# Mutating a nanobody against cytochrome c

The target is cytochrome c from Rhodocyclales, possibly a single domain of it: MKKKLAHLALAAVLAGSAFTASGAVDEDFMRNVEDTFKSADSAIGLKDAKTATADARELEKMFKEVVDHYVKKGDAEEGVKLSEKSIALSTKIVTTVAANDFDSAAAASAELGRACKTCHNVYKQD

The starting binder is a nanobody, numbered sequentially along its chain: QVQLQESGGGLVQPGGSLRLSCAASGRTSSSYADSWFRQAPGKEREFVATANWRYGITFYADSVQGRFTVSRDNAKNTVYLQMNSLKPEDTAVYYCAILGDDDDDDIYLYWGQGTQVTVSS

The two are predicted to dock like this:
Amino acid sequence: MKKKLAHLALAAVLAGSAFTASGAVDEDFMRNVEDTFKSADSAIGLKDAKTATADARELEKMFKEVVDHYVKKGDAEEGVKLSEKSIALSTKIVTTVAANDFDSAAAASAELGRACKTCHNVYKQD
Amino acid sequence: QVQLQESGGGLVQPGGSLRLSCAASGRTSSSYADSWFRQAPGKEREFVATANWRYGITFYADSVQGRFTVSRDNAKNTVYLQMNSLKPEDTAVYYCAILGDDDDDDIYLYWGQGTQVTVSS
Repeated sequence: MKKKLAHLALAAVLAGSAFTASGAVDEDFMRNVEDTFKSADSAIGLKDAKTATADARELEKMFKEVVDHYVKKGDAEEGVKLSEKSIALSTKIVTTVAANDFDSAAAASAELGRACKTCHNVYKQD
Repeated sequence: QVQLQESGGGLVQPGGSLRLSCAASGRTSSSYADSWFRQAPGKEREFVATANWRYGITFYADSVQGRFTVSRDNAKNTVYLQMNSLKPEDTAVYYCAILGDDDDDDIYLYWGQGTQVTVSS
């Protein structure tokens, strides 16, 4: 009697109160990702190479933390792939801005925005 | 001074394969990312592939996904683009772009001279 009640009920309650927001990737971090992306996108539109490069480089670092988060979580292949794609798109922004190709940088930023939105929705469902 | 030497282009029939090389000389620092671009006659330059070696990520344009592969030989400081199942629409001048940085986040982009790839019967 006591083993059944203690293990099942308490485990379910503790699992129910366990949070998906832990470690370095939390809601504040994801907000910073979104703000940094918006800054990069705006800088690309203004052809501000210095700001666009700095923001895209920061996005590479932030998306690496997102990759590490999903790898550590396990069983999150979609989250891993989306965040890896987001690193690659951030690198594409750095490369195309350095080449003074803001049309390609804008296209990469648009694709990153779609990937980022999808990744954010996956994170919130946890 | 970093110098880039592209090679391996040429004429190939549809369905064929080529391996492009991009060798850097003059510096011992490795790049943090390498990219391949291409430009067909009368078209704008387009992205083909990126490898971000710092984060271990590769990414391809949709038009080449599954057919092209980026790799690196660390000992030779050489980046490769393996191109399989080539199509006439892959005809272009292919450029490597090596992206380096320093401790202060300054970004340096080095372009190769380009190598012609022609896919036709």

All structures and binding outcomes here come from computation rather than experiment.

## The loops around target Arg57 and Glu60

Round 1 mutates binder Asn52 to Gly in CDR2 and Ile107 to Val in CDR3. Asn52 hydrogen-bonds to target Glu60 and Thr91, while Ile107 rests against target Thr53, Arg57 and Val94. The pair is predicted to destabilize the complex. Gly52 makes no lasting contact, and the shorter Val107 misses target Val94. Either loss could matter, and the starting design stays.

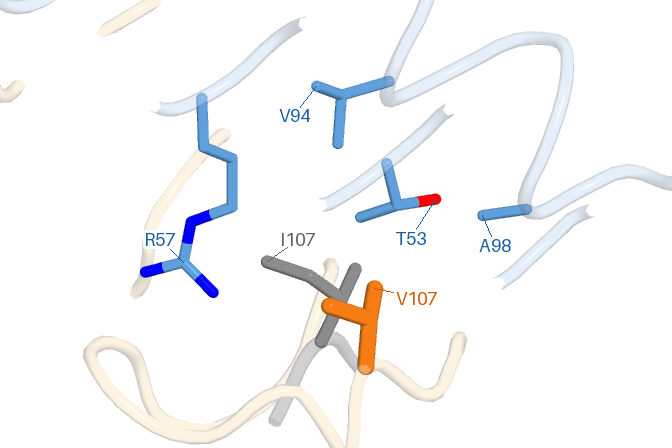
Ile107 to Val beside target Thr53, Arg57, Val94 and Ala98, with the old side chain gray, the new one orange and target residues blue. Each close-up shows one of several predicted models, with close polar atoms joined by dashes; the text goes by what most predictions agree on, which may be fewer bonds.

Round 2 changes Tyr32 to His in CDR1 and Leu109 to Phe in CDR3. The tyrosine lies against target Arg57 and Glu60, hydrogen-bonding to the latter, and the leucine covers target Ala98 and Ala99. The prediction is a strongly destabilized complex, so neither is kept. Phe109 adds target Thr95, but His32 loses its hold and nearby packing loosens, perhaps because the smaller ring cannot fill tyrosine's place.

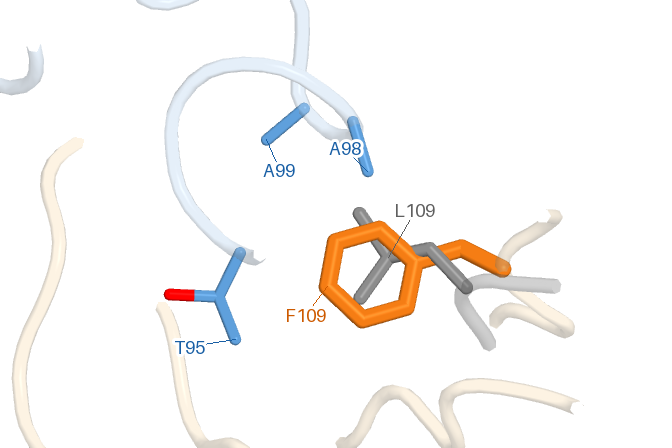
Leu109 to Phe beside target Thr95, Ala98 and Ala99.

Round 3 pairs Leu109 to Phe with Tyr55 to Phe, at a CDR2 position touching target Glu60, Lys64 and Ile87. Predicted stability is essentially unchanged, and the starting design remains. Both phenylalanines keep their predecessors' partners. The Tyr55 hydroxyl therefore seems dispensable here, and His32 becomes the likelier source of trouble in round 2.

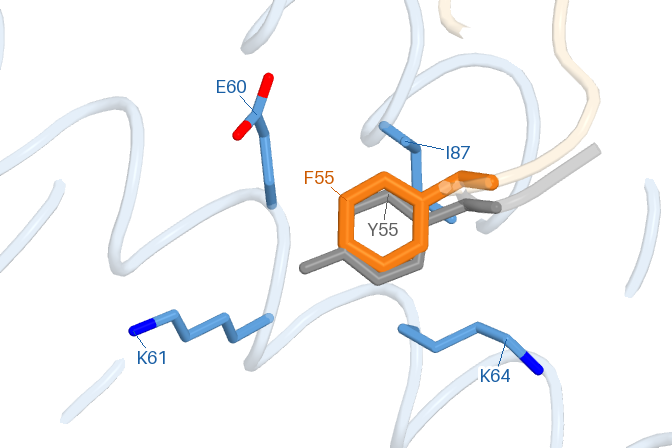
Tyr55 to Phe beside target Glu60, Lys61, Lys64 and Ile87.

Round 4 takes Tyr55 to His and Asp101 to Glu. Binder Asp101, in CDR3, leans on target Arg57 and forms a salt bridge with it. These mutations are predicted to destabilize the complex and are dropped. Glu101 keeps the bridge without the packing, and His55 no longer reaches target Glu60. Position 55 may prefer a larger, greasier ring, though the two effects cannot be separated.

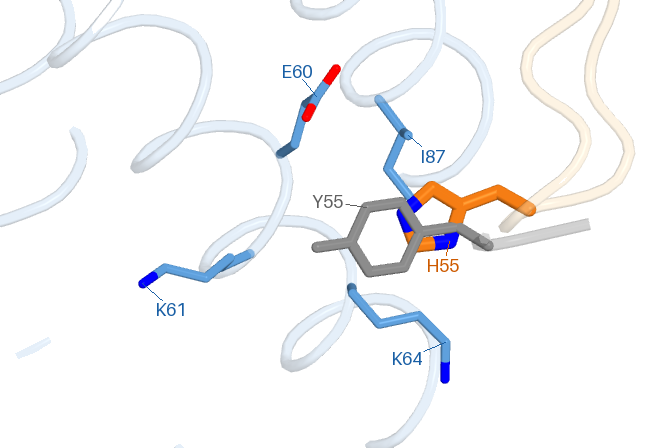
Tyr55 to His beside target Glu60, Lys61, Lys64 and Ile87.

Round 5 combines Tyr32 to His with Ile107 to Val, altering two residues that flank target Arg57. Again the complex is predicted to be destabilized. This time His32 hydrogen-bonds to target Arg57 and Glu60, but Val107 misses target Val94 and binder Leu99 leaves target Thr95. The polar contacts apparently do not repay the lost packing, and the starting design is still the best design so far.

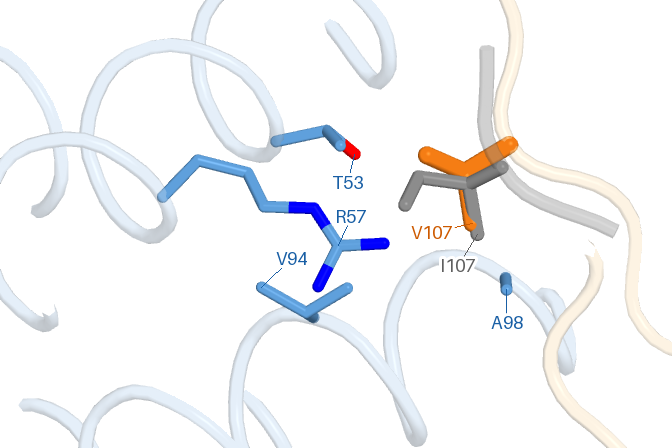
Ile107 to Val beside target Thr53, Arg57, Val94 and Ala98.

## CDR2 and CDR3 along the target's helices

Round 6 mutates Asn52 to Glu and Asp105 to Gly. Asn52 holds its hydrogen bonds to target Glu60 and Thr91, and Asp105 in CDR3 is salt-bridged to target Arg57. Together they are predicted to stabilize the complex, and both carry forward into the best design so far.

Glu52 lies against target Ala88, while Gly105 only grazes target Arg57. Binder Phe47, in the framework, gains a backbone hydrogen bond with target Asp101 and a contact with target Ser104, and binder Thr50 meets target Lys92. Binder Arg54 also escapes the like charge of target Arg57. A better overall seating seems to outweigh the lost polar bonds, although neither mutation can be credited alone.

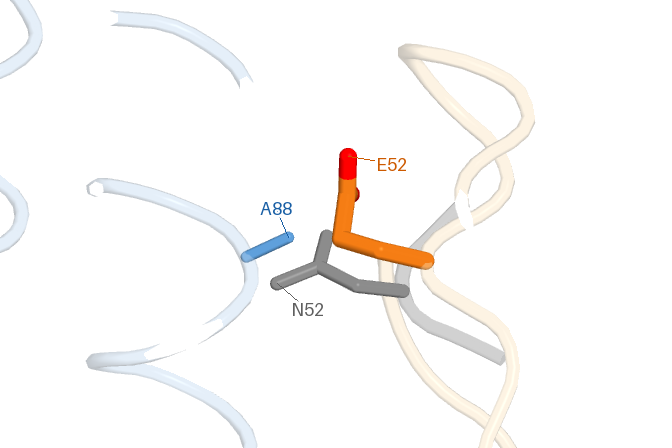
Asn52 to Glu beside target Ala88, with the old binder superimposed on the new pose.

Round 7 introduces Tyr55 to Arg, Asp101 to Val and Ile107 to Asn. Tyr55 now sits against target Glu84 and Ile87, Asp101 pairs with target Arg57, and Ile107 touches target Arg57 and Val94. The set is predicted to destabilize the complex severely and is discarded. No reliable binding arrangement emerges, so there are no new contacts to read. Removing a charge partner while making two packing residues polar is plausibly too much at once.

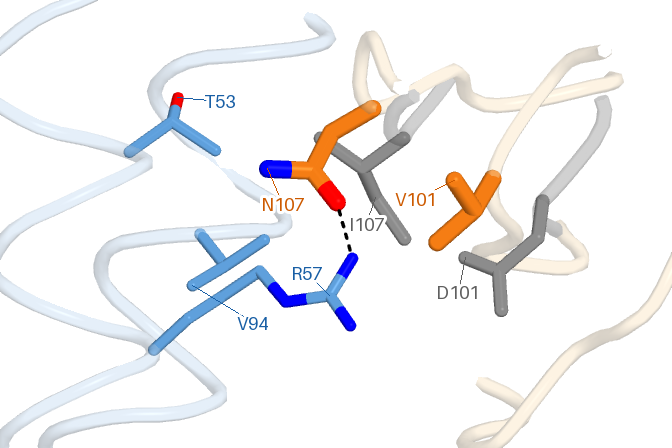
Ile107 to Asn and Asp101 to Val beside target Thr53, Arg57 and Val94.

Round 8 makes Tyr55 to Phe and Leu99 to Phe. The tyrosine contacts target Glu84 and Ile87, and the CDR3 leucine contacts target Val94 and Thr95. Marked destabilization is predicted, so both are dropped. Phe55 keeps its partners, but Phe99 loses target Val94, and binder Phe37 loses target Thr95. Since Phe55 was tolerated in round 3, albeit in an earlier design, suspicion falls on a poor fit at position 99.

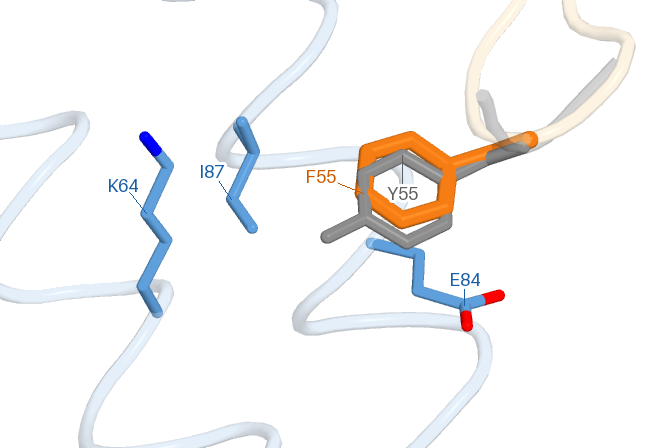
Tyr55 to Phe beside target Lys64, Glu84 and Ile87.

Round 9 changes Thr50 to Ile, Asp101 to Tyr and Gly105 to Arg. Thr50 in CDR2 touches target Lys92, Asp101 bridges to target Arg57, and Gly105 hardly reaches that arginine. The trio is predicted to destabilize the complex greatly and is not kept. The binder shifts, Ile50 moves to target Thr91 and Thr95, and binder Phe47 loses the contacts gained in round 6. Tyr101 touches target Arg57 without a salt bridge, and Arg105 brings a like charge nearby, which probably suits this patch poorly.

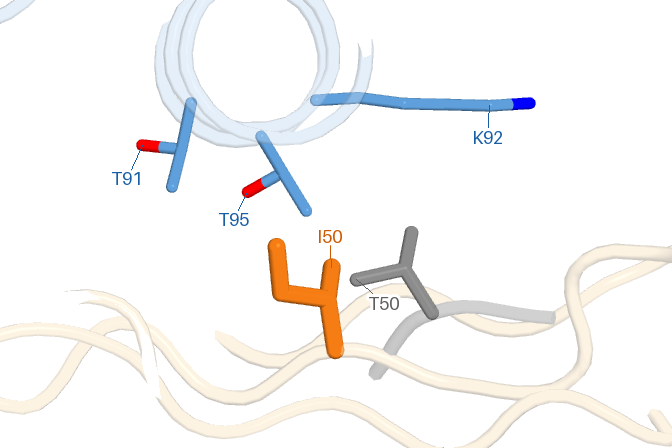
Thr50 to Ile beside target Thr91, Lys92 and Thr95.

Round 10 brings Ile57 to Phe, Gly100 to Leu and Asp101 to Glu. Ile57 in CDR2 lies along target Glu84, Lys85 and Ala88, Gly100 in CDR3 has no regular partner, and Asp101 pairs with target Arg57. This combination is predicted to stabilize the complex and becomes the best design so far.

Phe57 and Glu101 keep the same partners, and Leu100 makes no persistent contact, so the contacts do not explain the gain. The broader ring may cover the helix more fully, or leucine may restrict a flexible loop. Glu101 also appeared in round 4, which shows that it brings no assured benefit.

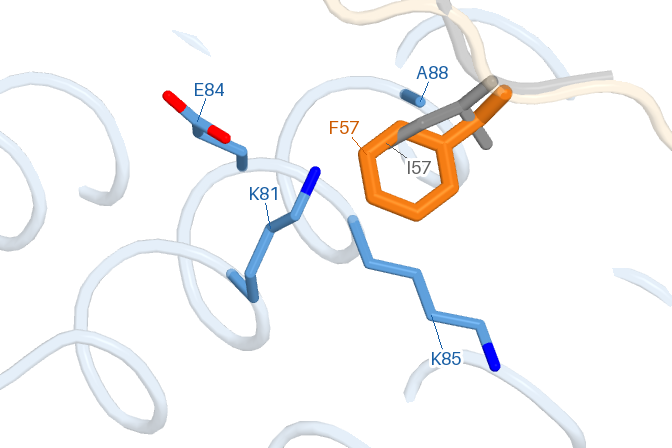
Ile57 to Phe beside target Lys81, Glu84, Lys85 and Ala88.

Round 11 mutates Arg54 to Met and Phe57 to Arg, both in CDR2. Arg54 hydrogen-bonds to target Thr91, and Phe57 covers target Glu84, Lys85 and Ala88. The complex is predicted to be heavily destabilized, and the round 10 design stands. Met54 touches target Lys64, while binder Arg57 forms a salt bridge with target Glu84 but abandons the other two residues. Binder Phe47, Thr50 and Glu52 also lose contacts, suggesting that a new charge pair cannot make up for so much packing.

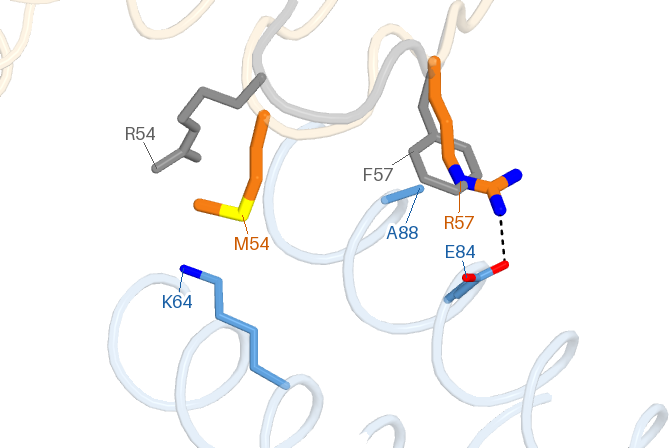
Phe57 to Arg and Arg54 to Met beside target Lys64, Glu84 and Ala88, with the old binder overlaid on the new pose.

## CDR3 and the patch from target Val94 to Ala99

Round 12 makes Glu52 to Lys, Leu99 to Tyr and Leu109 to Thr. Glu52 touches target Ala88 and Thr91, Leu99 touches target Val94, and Leu109 spans target Thr95, Ala98 and Ala99. They are predicted to destabilize the complex sharply, and none is retained. Lys52 forms a salt bridge with target Glu60, and Tyr99 hydrogen-bonds to the backbone of target Thr95. However, Tyr99 leaves target Val94 and Thr109 only brushes target Ala98, so lost hydrophobic cover is a likely cost.

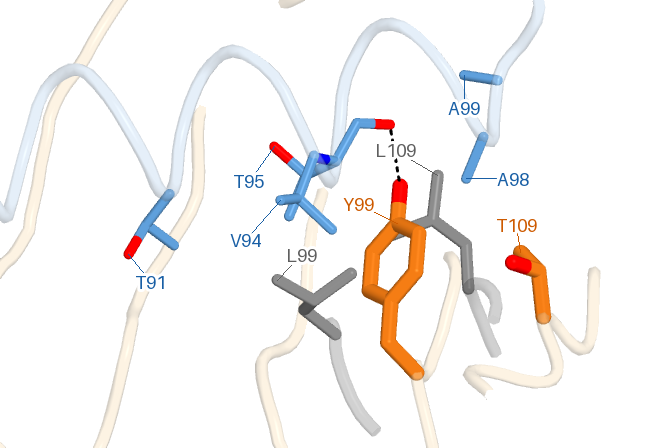
Leu99 to Tyr and Leu109 to Thr beside target Thr91, Val94, Thr95, Ala98 and Ala99.

Round 13 combines Leu99 to Met, Ile107 to Leu and Leu109 to Thr. The first two residues share target Val94, and the third covers the neighboring target alanines. A large destabilization is predicted, so the set is dropped. Met99 slides to target Thr95 and Ala98, Leu107 keeps only target Arg57, and Thr109 again falls short. Neither of the first two now touches target Val94, suggesting that shape matters here as well as hydrophobicity.

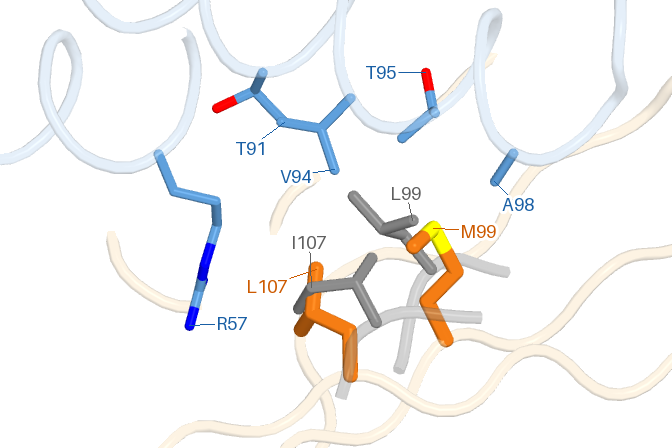
Leu99 to Met and Ile107 to Leu beside target Arg57, Thr91, Val94, Thr95 and Ala98.

Round 14 changes Ala33 to Pro and Leu99 to Tyr. Ala33 in CDR1 just skims target Thr91, while Leu99 rests on target Val94. The pair is predicted to destabilize the complex substantially and is set aside. Pro33 meets target Thr91, and Tyr99 hydrogen-bonds to target Thr91 and Thr95 while keeping Val94. Yet binder Glu101 loses its salt bridge and Ile107 loses target Val94. The bulky ring or the rigid proline may be displacing CDR3.

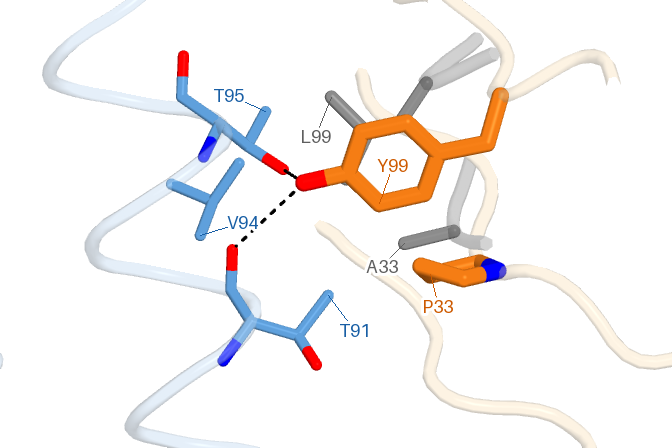
Leu99 to Tyr and Ala33 to Pro beside target Thr91, Val94 and Thr95.

## The flanks of the loops

Round 15 introduces Ser35 to Ile, Phe59 to Tyr and Asp104 to Asn. Ser35 in CDR1 scarcely reaches target Thr95, Phe59 in CDR2 lies over target Ala88, Leu89 and Lys92, and Asp104 in CDR3 has no stable partner. The prediction is strong destabilization, and nothing carries forward. Tyr59 keeps its contacts and Asn104 gains none. Ile35 presses on target Thr95, the binder shifts, and binder Phe47 and Thr50 lose contacts, possibly because the added bulk acts as a wedge.

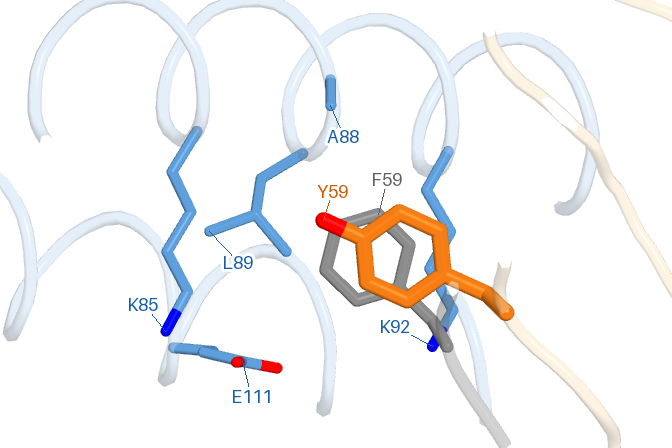
Phe59 to Tyr beside target Lys85, Ala88, Leu89, Lys92 and Glu111.

Round 16 makes Thr58 to Ile and Ile107 to Val. Thr58 in CDR2 has no consistent target contact, and Ile107 touches target Arg57 and Val94. The complex is predicted to be about as stable as before, so the best design so far stays. Ile58 remains uninvolved. Unlike in rounds 1 and 5, Val107 still reaches target Val94, which may be why it is tolerated.

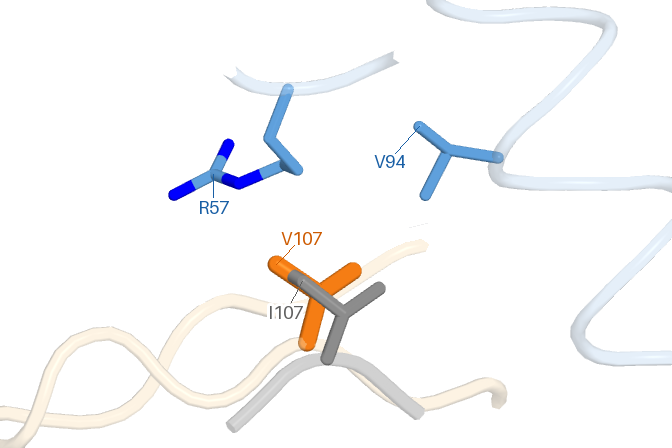
Ile107 to Val beside target Arg57 and Val94.

Round 17 mutates Phe59 to Met and Ile107 to Tyr. Phe59 covers target Ala88, Leu89 and Lys92, and Ile107 sits between target Arg57 and Val94. These mutations are predicted to destabilize the complex greatly and are dropped. Both keep their partners, and Tyr107 adds a hydrogen bond to target Glu60, so the contacts leave the result unexplained. Losing a flat ring at 59 or crowding position 107 could be responsible.

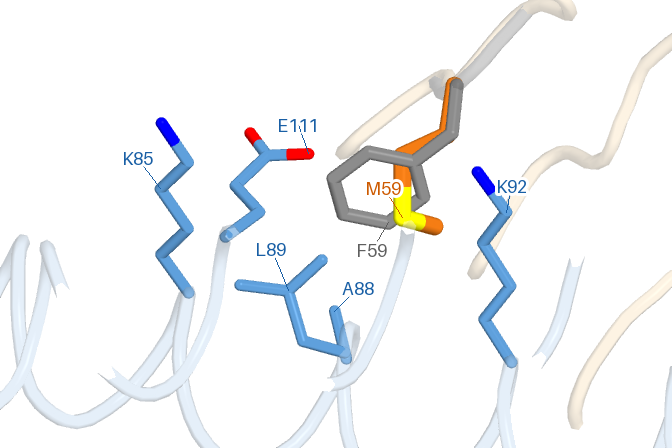
Phe59 to Met beside target Lys85, Ala88, Leu89, Lys92 and Glu111.

## The whole interface

The best design overall comes from round 10 and carries Asn52 to Glu, Ile57 to Phe, Gly100 to Leu, Asp101 to Glu and Asp105 to Gly. Its interface is modelled with confidence, and its complex is predicted to be far more stable than the starting one.

Its sequence is: QVQLQESGGGLVQPGGSLRLSCAASGRTSSSYADSWFRQAPGKEREFVATAEWRYGFTFYADSVQGRFTVSRDNAKNTVYLQMNSLKPEDTAVYYCAILLEDDDGDIYLYWGQGTQVTVSS

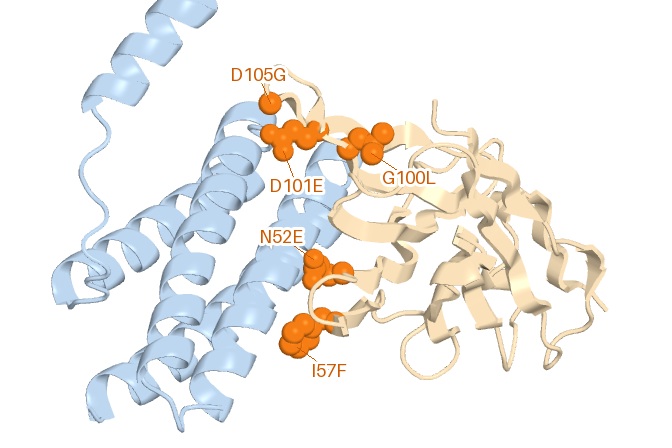
The final complex, with the target pale blue, the binder pale orange and side chains that differ from the start as orange spheres.

## What this target wants

The predictions favor broad packing along the target helix from Glu84 to Ala99. Aromatic rings at binder positions 55, 57 and 59 cover target Glu84 to Lys92. Binder Glu52 lies against target Ala88 and Thr91, and Arg54 hydrogen-bonds to that threonine. Framework Phe37, Phe47 and Trp111 extend the cover, with Phe47 reaching target Asp101 and Ser104.

In CDR3, the predictions favor leucine at 99 and isoleucine or valine at 107, both touching target Val94. They also favor a sizeable hydrophobic residue at 109 over target Ala98 and Ala99, and an acidic residue at 101 facing target Arg57.

They disfavor combinations that put a ring at 99, threonine at 109, a neutral residue at 101, or extra bulk at 35 or 50, though none of these was tested alone. Above all, they disfavor giving up existing packing for a new hydrogen bond or salt bridge.